The target is muconolactone delta-isomerase from Actinomycetes.

Target sequence: MARFAVRMEVDLPADMDPDAKADLLAREKAWSQQWQRSGEWVSIWRCVGEYANLSIFEVRDNEQLHEILWGLPLFPYMTMQVTPLATHPSDIHA

Starting antibody Fv, numbered sequentially along each chain: VH: EVQLVESGGGLVQPGGSLRLSCAASGFTSSYYDSTWVRQAPGKGLEWIGYISGVDGKTYYASWAKSRSTISRDTSKNTVYLQMGSLRAEDMAVYYCARDTSELVHLPYAWGQGTTVTVSS VL: AIRMTQSPSSFSASTGDRVTITCQASESASIGLSWYQQKPGKAPKLLIYYIDNLLSGVPSRFSGSGSGTDFTLTISSLQPEDFATYYCAQLYFYPDRQLVFGGGTKVEIK

Structure prediction before any mutation:
Amino acid sequence: MARFAVRMEVDLPADMDPDAKADLLAREKAWSQQWQRSGEWVSIWRCVGEYANLSIFEVRDNEQLHEILWGLPLFPYMTMQVTPLATHPSDIHA
Amino acid sequence: EVQLVESGGGLVQPGGSLRLSCAASGFTSSYYDSTWVRQAPGKGLEWIGYISGVDGKTYYASWAKSRSTISRDTSKNTVYLQMGSLRAEDMAVYYCARDTSELVHLPYAWGQGTTVTVSS
Amino acid sequence: AIRMTQSPSSFSASTGDRVTITCQASESASIGLSWYQQKPGKAPKLLIYYIDNLLSGVPSRFSGSGSGTDFTLTISSLQPEDFATYYCAQLYFYPDRQLVFGGGTKVEIK
Repeated sequence: MARFAVRMEVDLPADMDPDAKADLLAREKAWSQQWQRSGEWVSIWRCVGEYANLSIFEVRDNEQLHEILWGLPLFPYMTMQVTPLATHPSDIHA
Repeated sequence: EVQLVESGGGLVQPGGSLRLSCAASGFTSSYYDSTWVRQAPGKGLEWIGYISGVDGKTYYASWAKSRSTISRDTSKNTVYLQMGSLRAEDMAVYYCARDTSELVHLPYAWGQGTTVTVSS
Repeated sequence: AIRMTQSPSSFSASTGDRVTITCQASESASIGLSWYQQKPGKAPKLLIYYIDNLLSGVPSRFSGSGSGTDFTLTISSLQPEDFATYYCAQLYFYPDRQLVFGGGTKVEIK
């Protein structure tokens, strides 16, 4: 298993039709929740004060993470930063 | 009520081309993914290609890539399939399908299909 | 190319039988496998998505299972309306988006 931190910043067009925007956001939520339920999307946190999240993934490999991120309905409106993670020796749960 | 209606099927000659339409109604937006699938008589389902609702990017099965074009007109909520260099093996029922907000990327809503017959 | 091997291609069964259909993918996918039912002259109908999730309105006698490259559709007690052809399908995003169907399994009345 490989672990990653992913920061996703969203920049939507200001003039989106409200119903179309709501529909797009519902699709984004459904995609994220499917991976959260299956366990690959371990946690998702609001970056305080920003239209951004910081998420932790535990995936099979780089390809699986890429497919999850590329499947996001909001992907065309996102800027992402991916940080690979390793076990830290100070972790009391290791 | 969501509905997909394919049209443009009929008789074509070998070496000819087809242009199919898939008109969608009852959808809230154009952000849904659209897929073309075909089925030859007595055969299984065969994926042709896909167009993303969000950014309009297209993807194709390797066999279809060189002679197929999927496009859309978002103002009409309609997706098109053009395919050239037709052969007997292209005789099939052609379906369009779309995902939903809850079942992202998975073909869920299907049309009833349009039949393409390739004559000798 | 990515392939889905579905077996058996057909078989005969009686009402009340337990039916098992298998799919094997040539490669693992990120998104789990889905199952479709198709009756003659009709478009396919989605039954199960993401391996084991029943679509709303699908009878509980249908179930899905599997992991990695090996997947199974089970009908616990076959009903008259279940005589149909079943297809597995797997969605891949990388390197290019692909949707791959299995060859189908025709369930016929014995």

Every structure and outcome here comes from computation, with no laboratory measurement behind it.

What does light Y92R do to the starting design, the first parent?

Prediction: The variant ranks about the same. In CDR-L3, tyrosine has no stable target contact, while arginine forms a salt bridge with target E67. Light S30 loses a hydrogen bond to that same glutamate, so gains and losses may cancel. The parent stays.

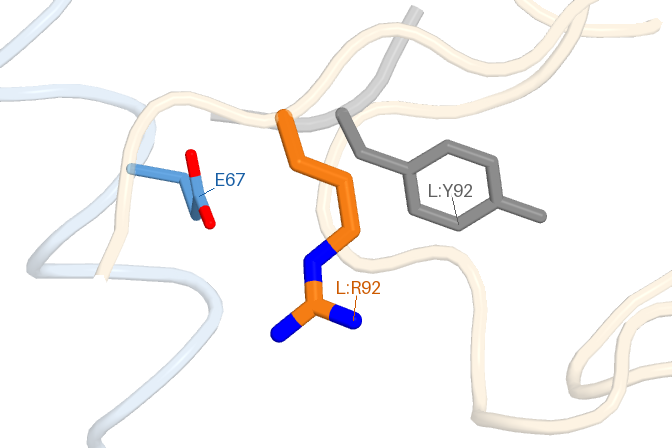
Light Y92R is shown with the old side chain in gray, the new one in orange and target E67 in blue. In every panel, a dashed line is a polar contact in that particular model; only those that persist from model to model count as bonds in the text.

How do heavy D55N and D99E fare together?

Prediction: They underperform in silico. Heavy N55 in CDR-H2 only grazes target P76, which the aspartate rested against. Heavy E99 in CDR-H3 keeps the salt bridge to target R27, but heavy T100 and S101 lose hydrogen bonds. Preserving a charge may not preserve the surrounding geometry.

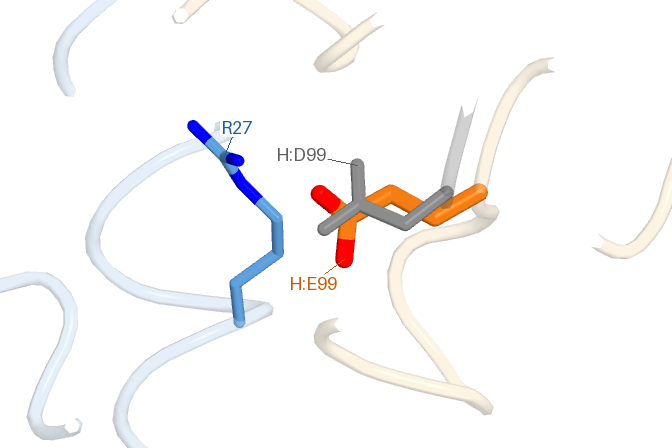
Heavy D99E appears beside target R27.

What follows from heavy V104R?

Prediction: Predicted affinity falls sharply. The CDR-H3 valine lies against target R27 and W31, whereas the variant cannot be placed reliably on the target. A long, positive side chain plausibly crowds this site and repels R27.

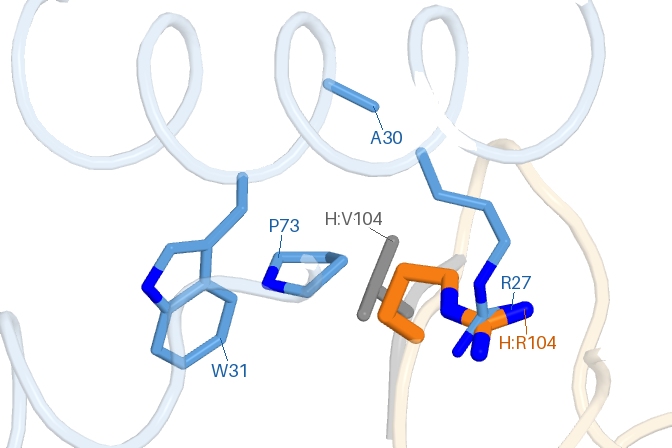
Heavy V104R is overlaid on the parent's pose, with target R27, A30, W31 and P73.

What happens with heavy Y32G?

Prediction: The swap is predicted to improve binding, and this variant becomes the parent. The CDR-H1 tyrosine packs against and hydrogen-bonds to target D23; glycine merely brushes target R27. Removing the ring may let other loops settle, since heavy S101, light S30 and light I31 gain packing against target R27, Q64 and E67, respectively.

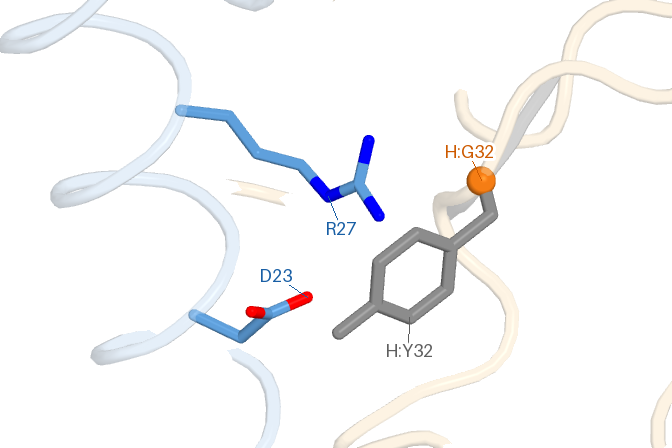
Heavy Y32G is drawn with target D23 and R27.

How does heavy Y31F compare?

Prediction: It ranks worse. Either ring in CDR-H1 sits against target A20 and L24, although light F93 loses its packing with target W70. The tyrosine hydroxyl seems to matter, but the local contacts do not show why.

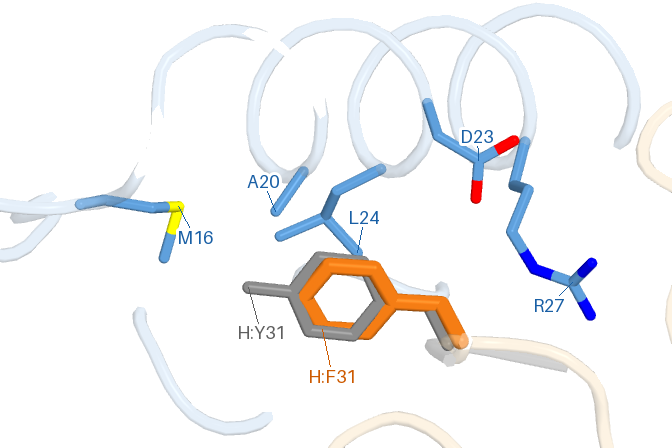
Heavy Y31F is shown among target M16, A20, D23, L24 and R27.

What comes of combining heavy V104Y with light S28N, I31G and Y50N?

Prediction: The combination is predicted to impair binding severely. Heavy Y104 adds target P73 to its R27 contact, light N28 engages target R60, and light N50 still meets target Q34. Light G31 makes a backbone hydrogen bond to target E67 but gives up isoleucine's packing against W31, W35 and E67. Uncovering those tryptophans may be costly, though no swap is tested alone.

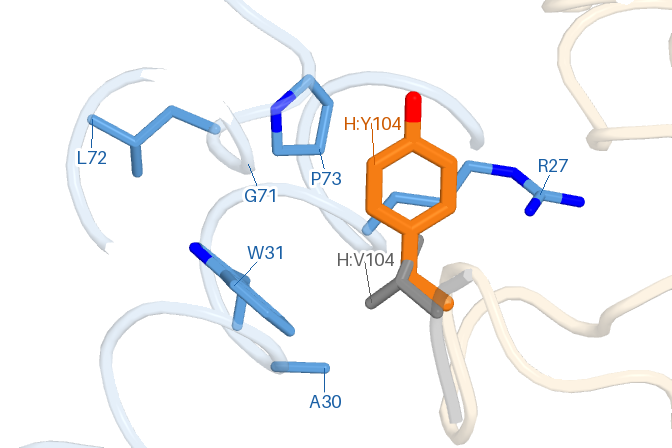
Heavy V104Y appears with target R27, A30, W31 and P73.

Where do heavy T28H and S29Y with light S28W and Y92I leave the design?

Prediction: The variant underperforms in silico. In CDR-H1, heavy Y29 trades serine's hydrogen bond to target D23 for packing against D19 and A20, and heavy H28 loses a faint D23 contact. Light W28 leans on target R60, while light 92 remains peripheral. The added bulk may not repay the lost hydrogen bond.

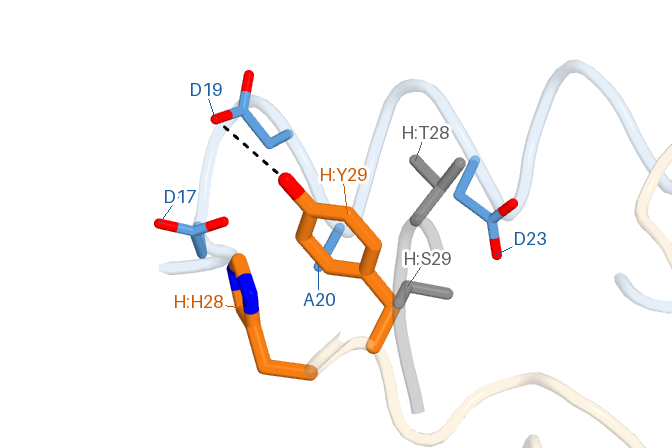
Heavy S29Y and T28H are drawn near target D17, D19, A20 and D23.

What is the effect of heavy S101A plus E102L?

Prediction: Predicted affinity falls. In CDR-H3, serine's packing against target R27 gives way to glancing contacts, and leucine loses glutamate's slight touch on target A30. The added hydrophobic surface apparently finds nothing to bury itself against.

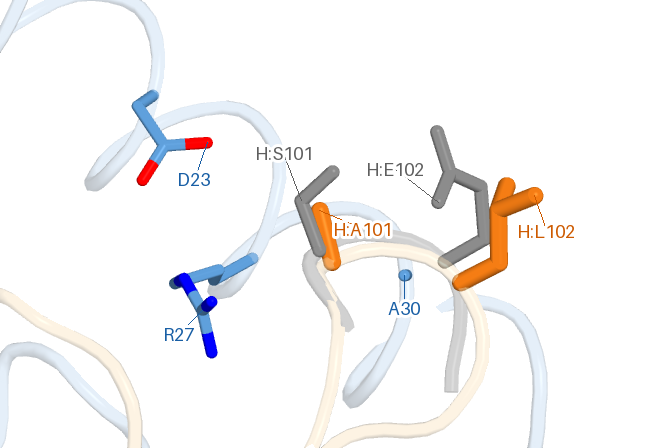
Heavy S101A and E102L are shown with target D23, R27 and A30.

And heavy S101D on its own?

Prediction: It ranks far worse. Aspartate keeps the packing against target R27 and even adds a salt bridge, but heavy S29 and light S30 lose packing elsewhere. The cost of burying a charge near target D23 might outweigh the new ion pair; the contacts alone do not explain so large a drop.

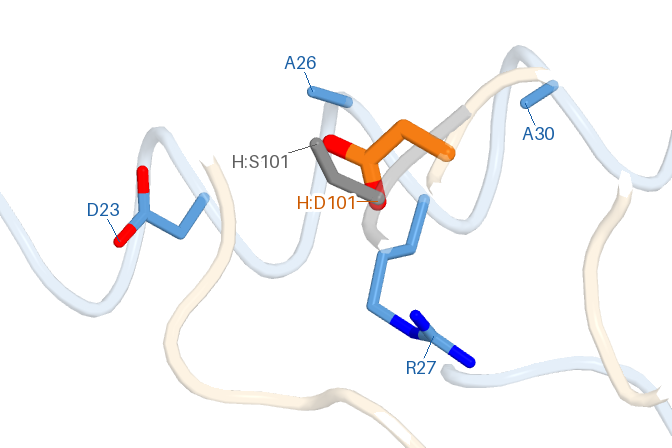
Heavy S101D sits among target D23, A26, R27 and A30.

How does a variant with heavy S101W, E102R and H105Q plus light P95R behave?

Prediction: It is predicted to diminish binding greatly. No dependable bound arrangement emerges. In the parent, heavy S101 meets target R27, and heavy H105 lies against target W31 and hydrogen-bonds to the G71 backbone; the other two positions make marginal contact. Extra bulk, positive charge or loss of the histidine could each contribute.

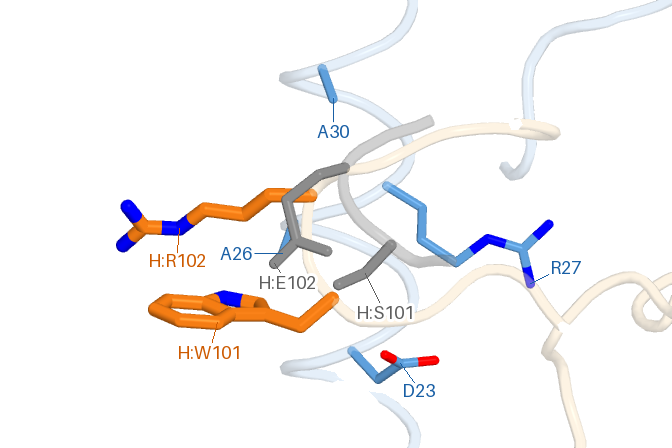
Heavy S101W and E102R are pictured with target D23, A26, R27 and A30.

What do light S30D and I31M do in CDR-L1?

Prediction: Predicted affinity falls steeply. Aspartate turns serine's hydrogen bond with target R60 into a salt bridge but loses packing against Q64 and E67. Methionine keeps isoleucine's partners and adds target I68. These contacts leave the size of the loss unexplained.

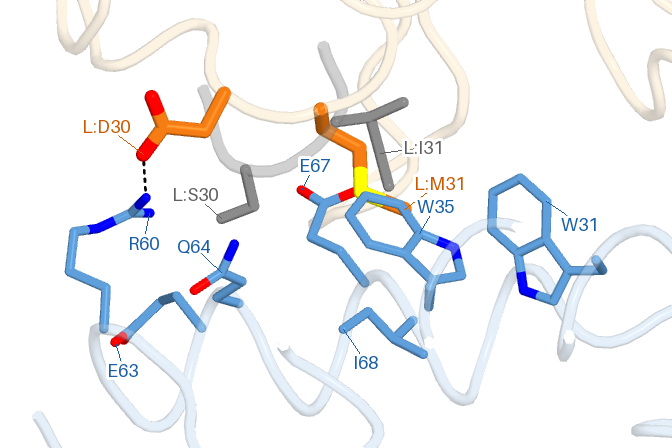
Light I31M and S30D appear with target W31, W35, R60, Q64, E67 and I68.

How does light Y94T fare?

Prediction: The swap is predicted to impair binding. In CDR-L3, threonine still touches target H66 and hydrogen-bonds to E67, but it lacks tyrosine's contact with W70. Reaching that tryptophan probably takes a larger side chain.

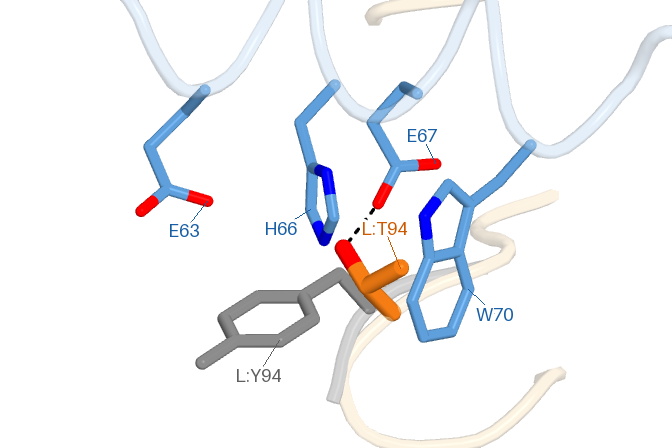
Light Y94T is drawn with target E63, H66, E67 and W70.

What about heavy L103I with H105Y?

Prediction: This variant outperforms the parent in silico and replaces it. Heavy 103 has no lasting contact before or after. Heavy Y105 retains histidine's packing against target W31 and its hydrogen bond to the G71 backbone, and now reaches P73. Heavy D33 also gains a salt bridge to target R27. The larger ring may suit this nonpolar patch, though the two swaps cannot be separated.

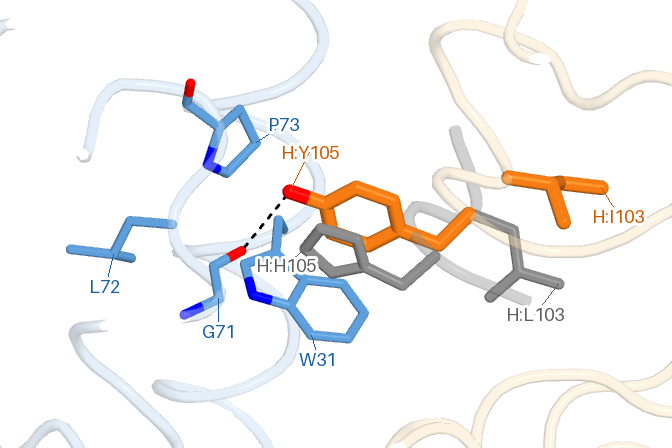
Heavy H105Y and L103I are shown with target W31, G71, L72 and P73.

What results from heavy D99N and V104A with light S30G and Y94F?

Prediction: The variant ranks much worse. Neutral heavy N99 loses the salt bridge to target R27, although heavy A104 still packs there. Light G30 loosens contact with target W35, while light F94 preserves tyrosine's contacts. The missing charge pair is a plausible cause, but it is not isolated.

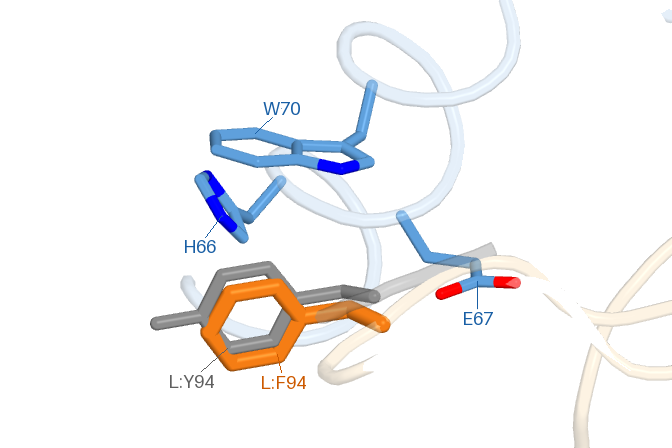
Light Y94F appears beside target H66, E67 and W70.

Does light Y92A make a difference?

Prediction: Predicted affinity is essentially unchanged, and the parent stays. Both side chains only skim target E67. Together with the earlier arginine variant, this suggests a tolerant position that contributes little directly.

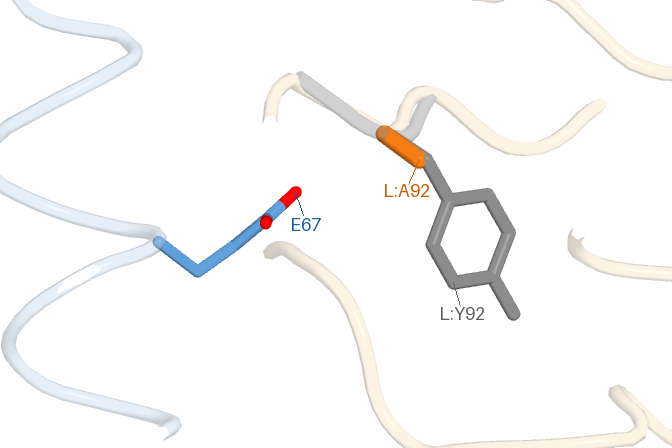
Light Y92A is pictured with target E67.

How do heavy Y105L and light Y94F act together?

Prediction: They are predicted to diminish binding markedly. Leucine still meets target W31 but loses the P73 contact and the hydrogen bond to G71. Light F94 leaves target H66, W70 and E67 for E63. Since phenylalanine kept those contacts in an earlier variant, its shift may depend on the accompanying heavy-chain swap.

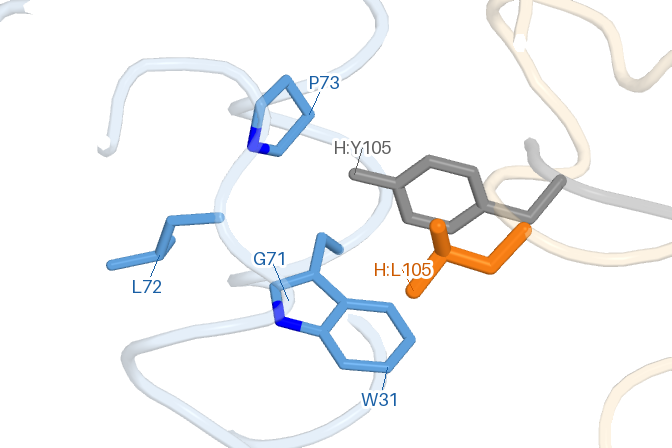
Heavy Y105L is drawn among target W31, G71, L72 and P73.

What happens when heavy V104A joins light S28E, I31T and Y50R?

Prediction: The variant underperforms badly in silico. Heavy A104 scarcely reaches target R27, and light 31 and light 50, in CDR-L1 and CDR-L2, both lose packing against target W31 and Q34. Light E28 gains a salt bridge to target R60, apparently too little to offset the thinner hydrophobic cover.

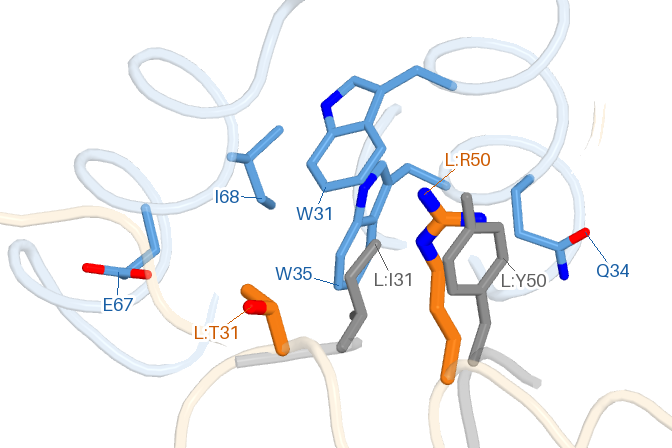
Light I31T and Y50R are shown with target W31, Q34, W35 and E67, the parent overlaid on the variant's pose.

How do heavy V104P and P107A with light S28G and A29V compare?

Prediction: They are predicted to boost binding and are kept. Heavy P104 holds valine's contact with target R27 and adds A30, while heavy 107 stays off the target. Light G28 gives up a hydrogen bond to target R60, but light V29 packs against Q64 and E67, where alanine had no stable contact. Closer packing by compact side chains may explain the gain, although the credit belongs to the whole set.

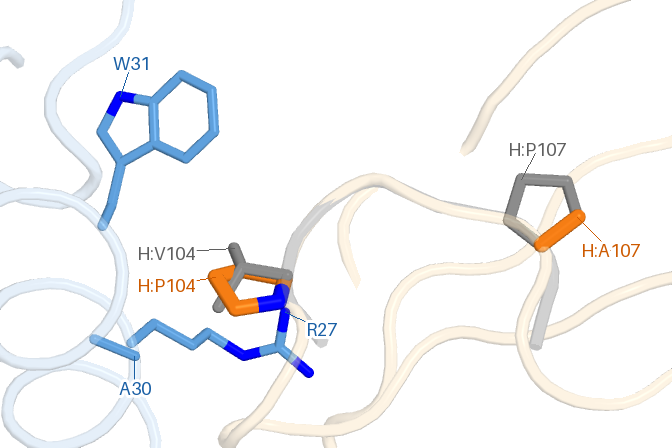
Heavy V104P and P107A appear with target R27, A30 and W31.

The best design overall carries heavy Y32G, L103I, V104P, H105Y and P107A with light S28G and A29V. It ranks far better than the start, and its interface is predicted with confidence.

Final sequence: VH: EVQLVESGGGLVQPGGSLRLSCAASGFTSSYGDSTWVRQAPGKGLEWIGYISGVDGKTYYASWAKSRSTISRDTSKNTVYLQMGSLRAEDMAVYYCARDTSEIPYLAYAWGQGTTVTVSS VL: AIRMTQSPSSFSASTGDRVTITCQASEGVSIGLSWYQQKPGKAPKLLIYYIDNLLSGVPSRFSGSGSGTDFTLTISSLQPEDFATYYCAQLYFYPDRQLVFGGGTKVEIK

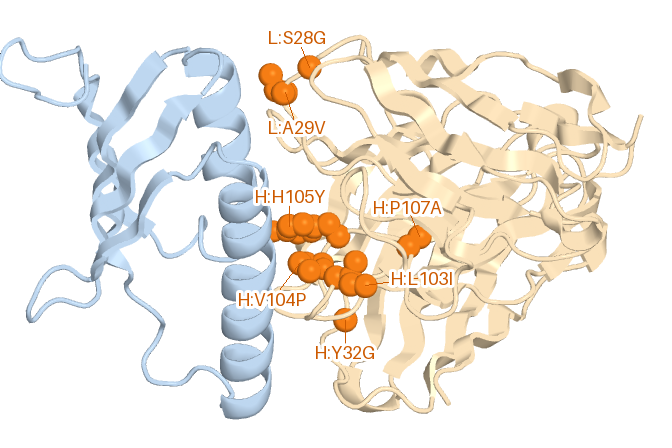
The whole final complex shows the target in pale blue, the binder in pale orange and the side chains that differ from the start as orange spheres.

The predictions favor a binder that covers the target's tryptophans with aromatic and aliphatic side chains. Heavy Y105, light Y50 and light F93 surround target W31, light I31 covers W35, and light F93 and Y94 meet W70. Heavy 105 does best with a ring that can also hydrogen-bond to the target G71 backbone.

Around target R27, they favor aspartates at heavy 33 and 99, a compact proline at heavy 104, and small residues nearby: glycine at heavy 32 and serine at heavy 101. Heavy S29 and Y31 hold the target stretch from D17 to D23, while light V29 and the CDR-L3 backbone engage target E67.

The single swaps to avoid are heavy V104R, S101D and Y31F, and light Y94T. Combined variants also caution, less directly, against replacing heavy D99 or light I31. A new salt bridge is a poor guide by itself: no variant that makes one through a swapped side chain ranks above its parent.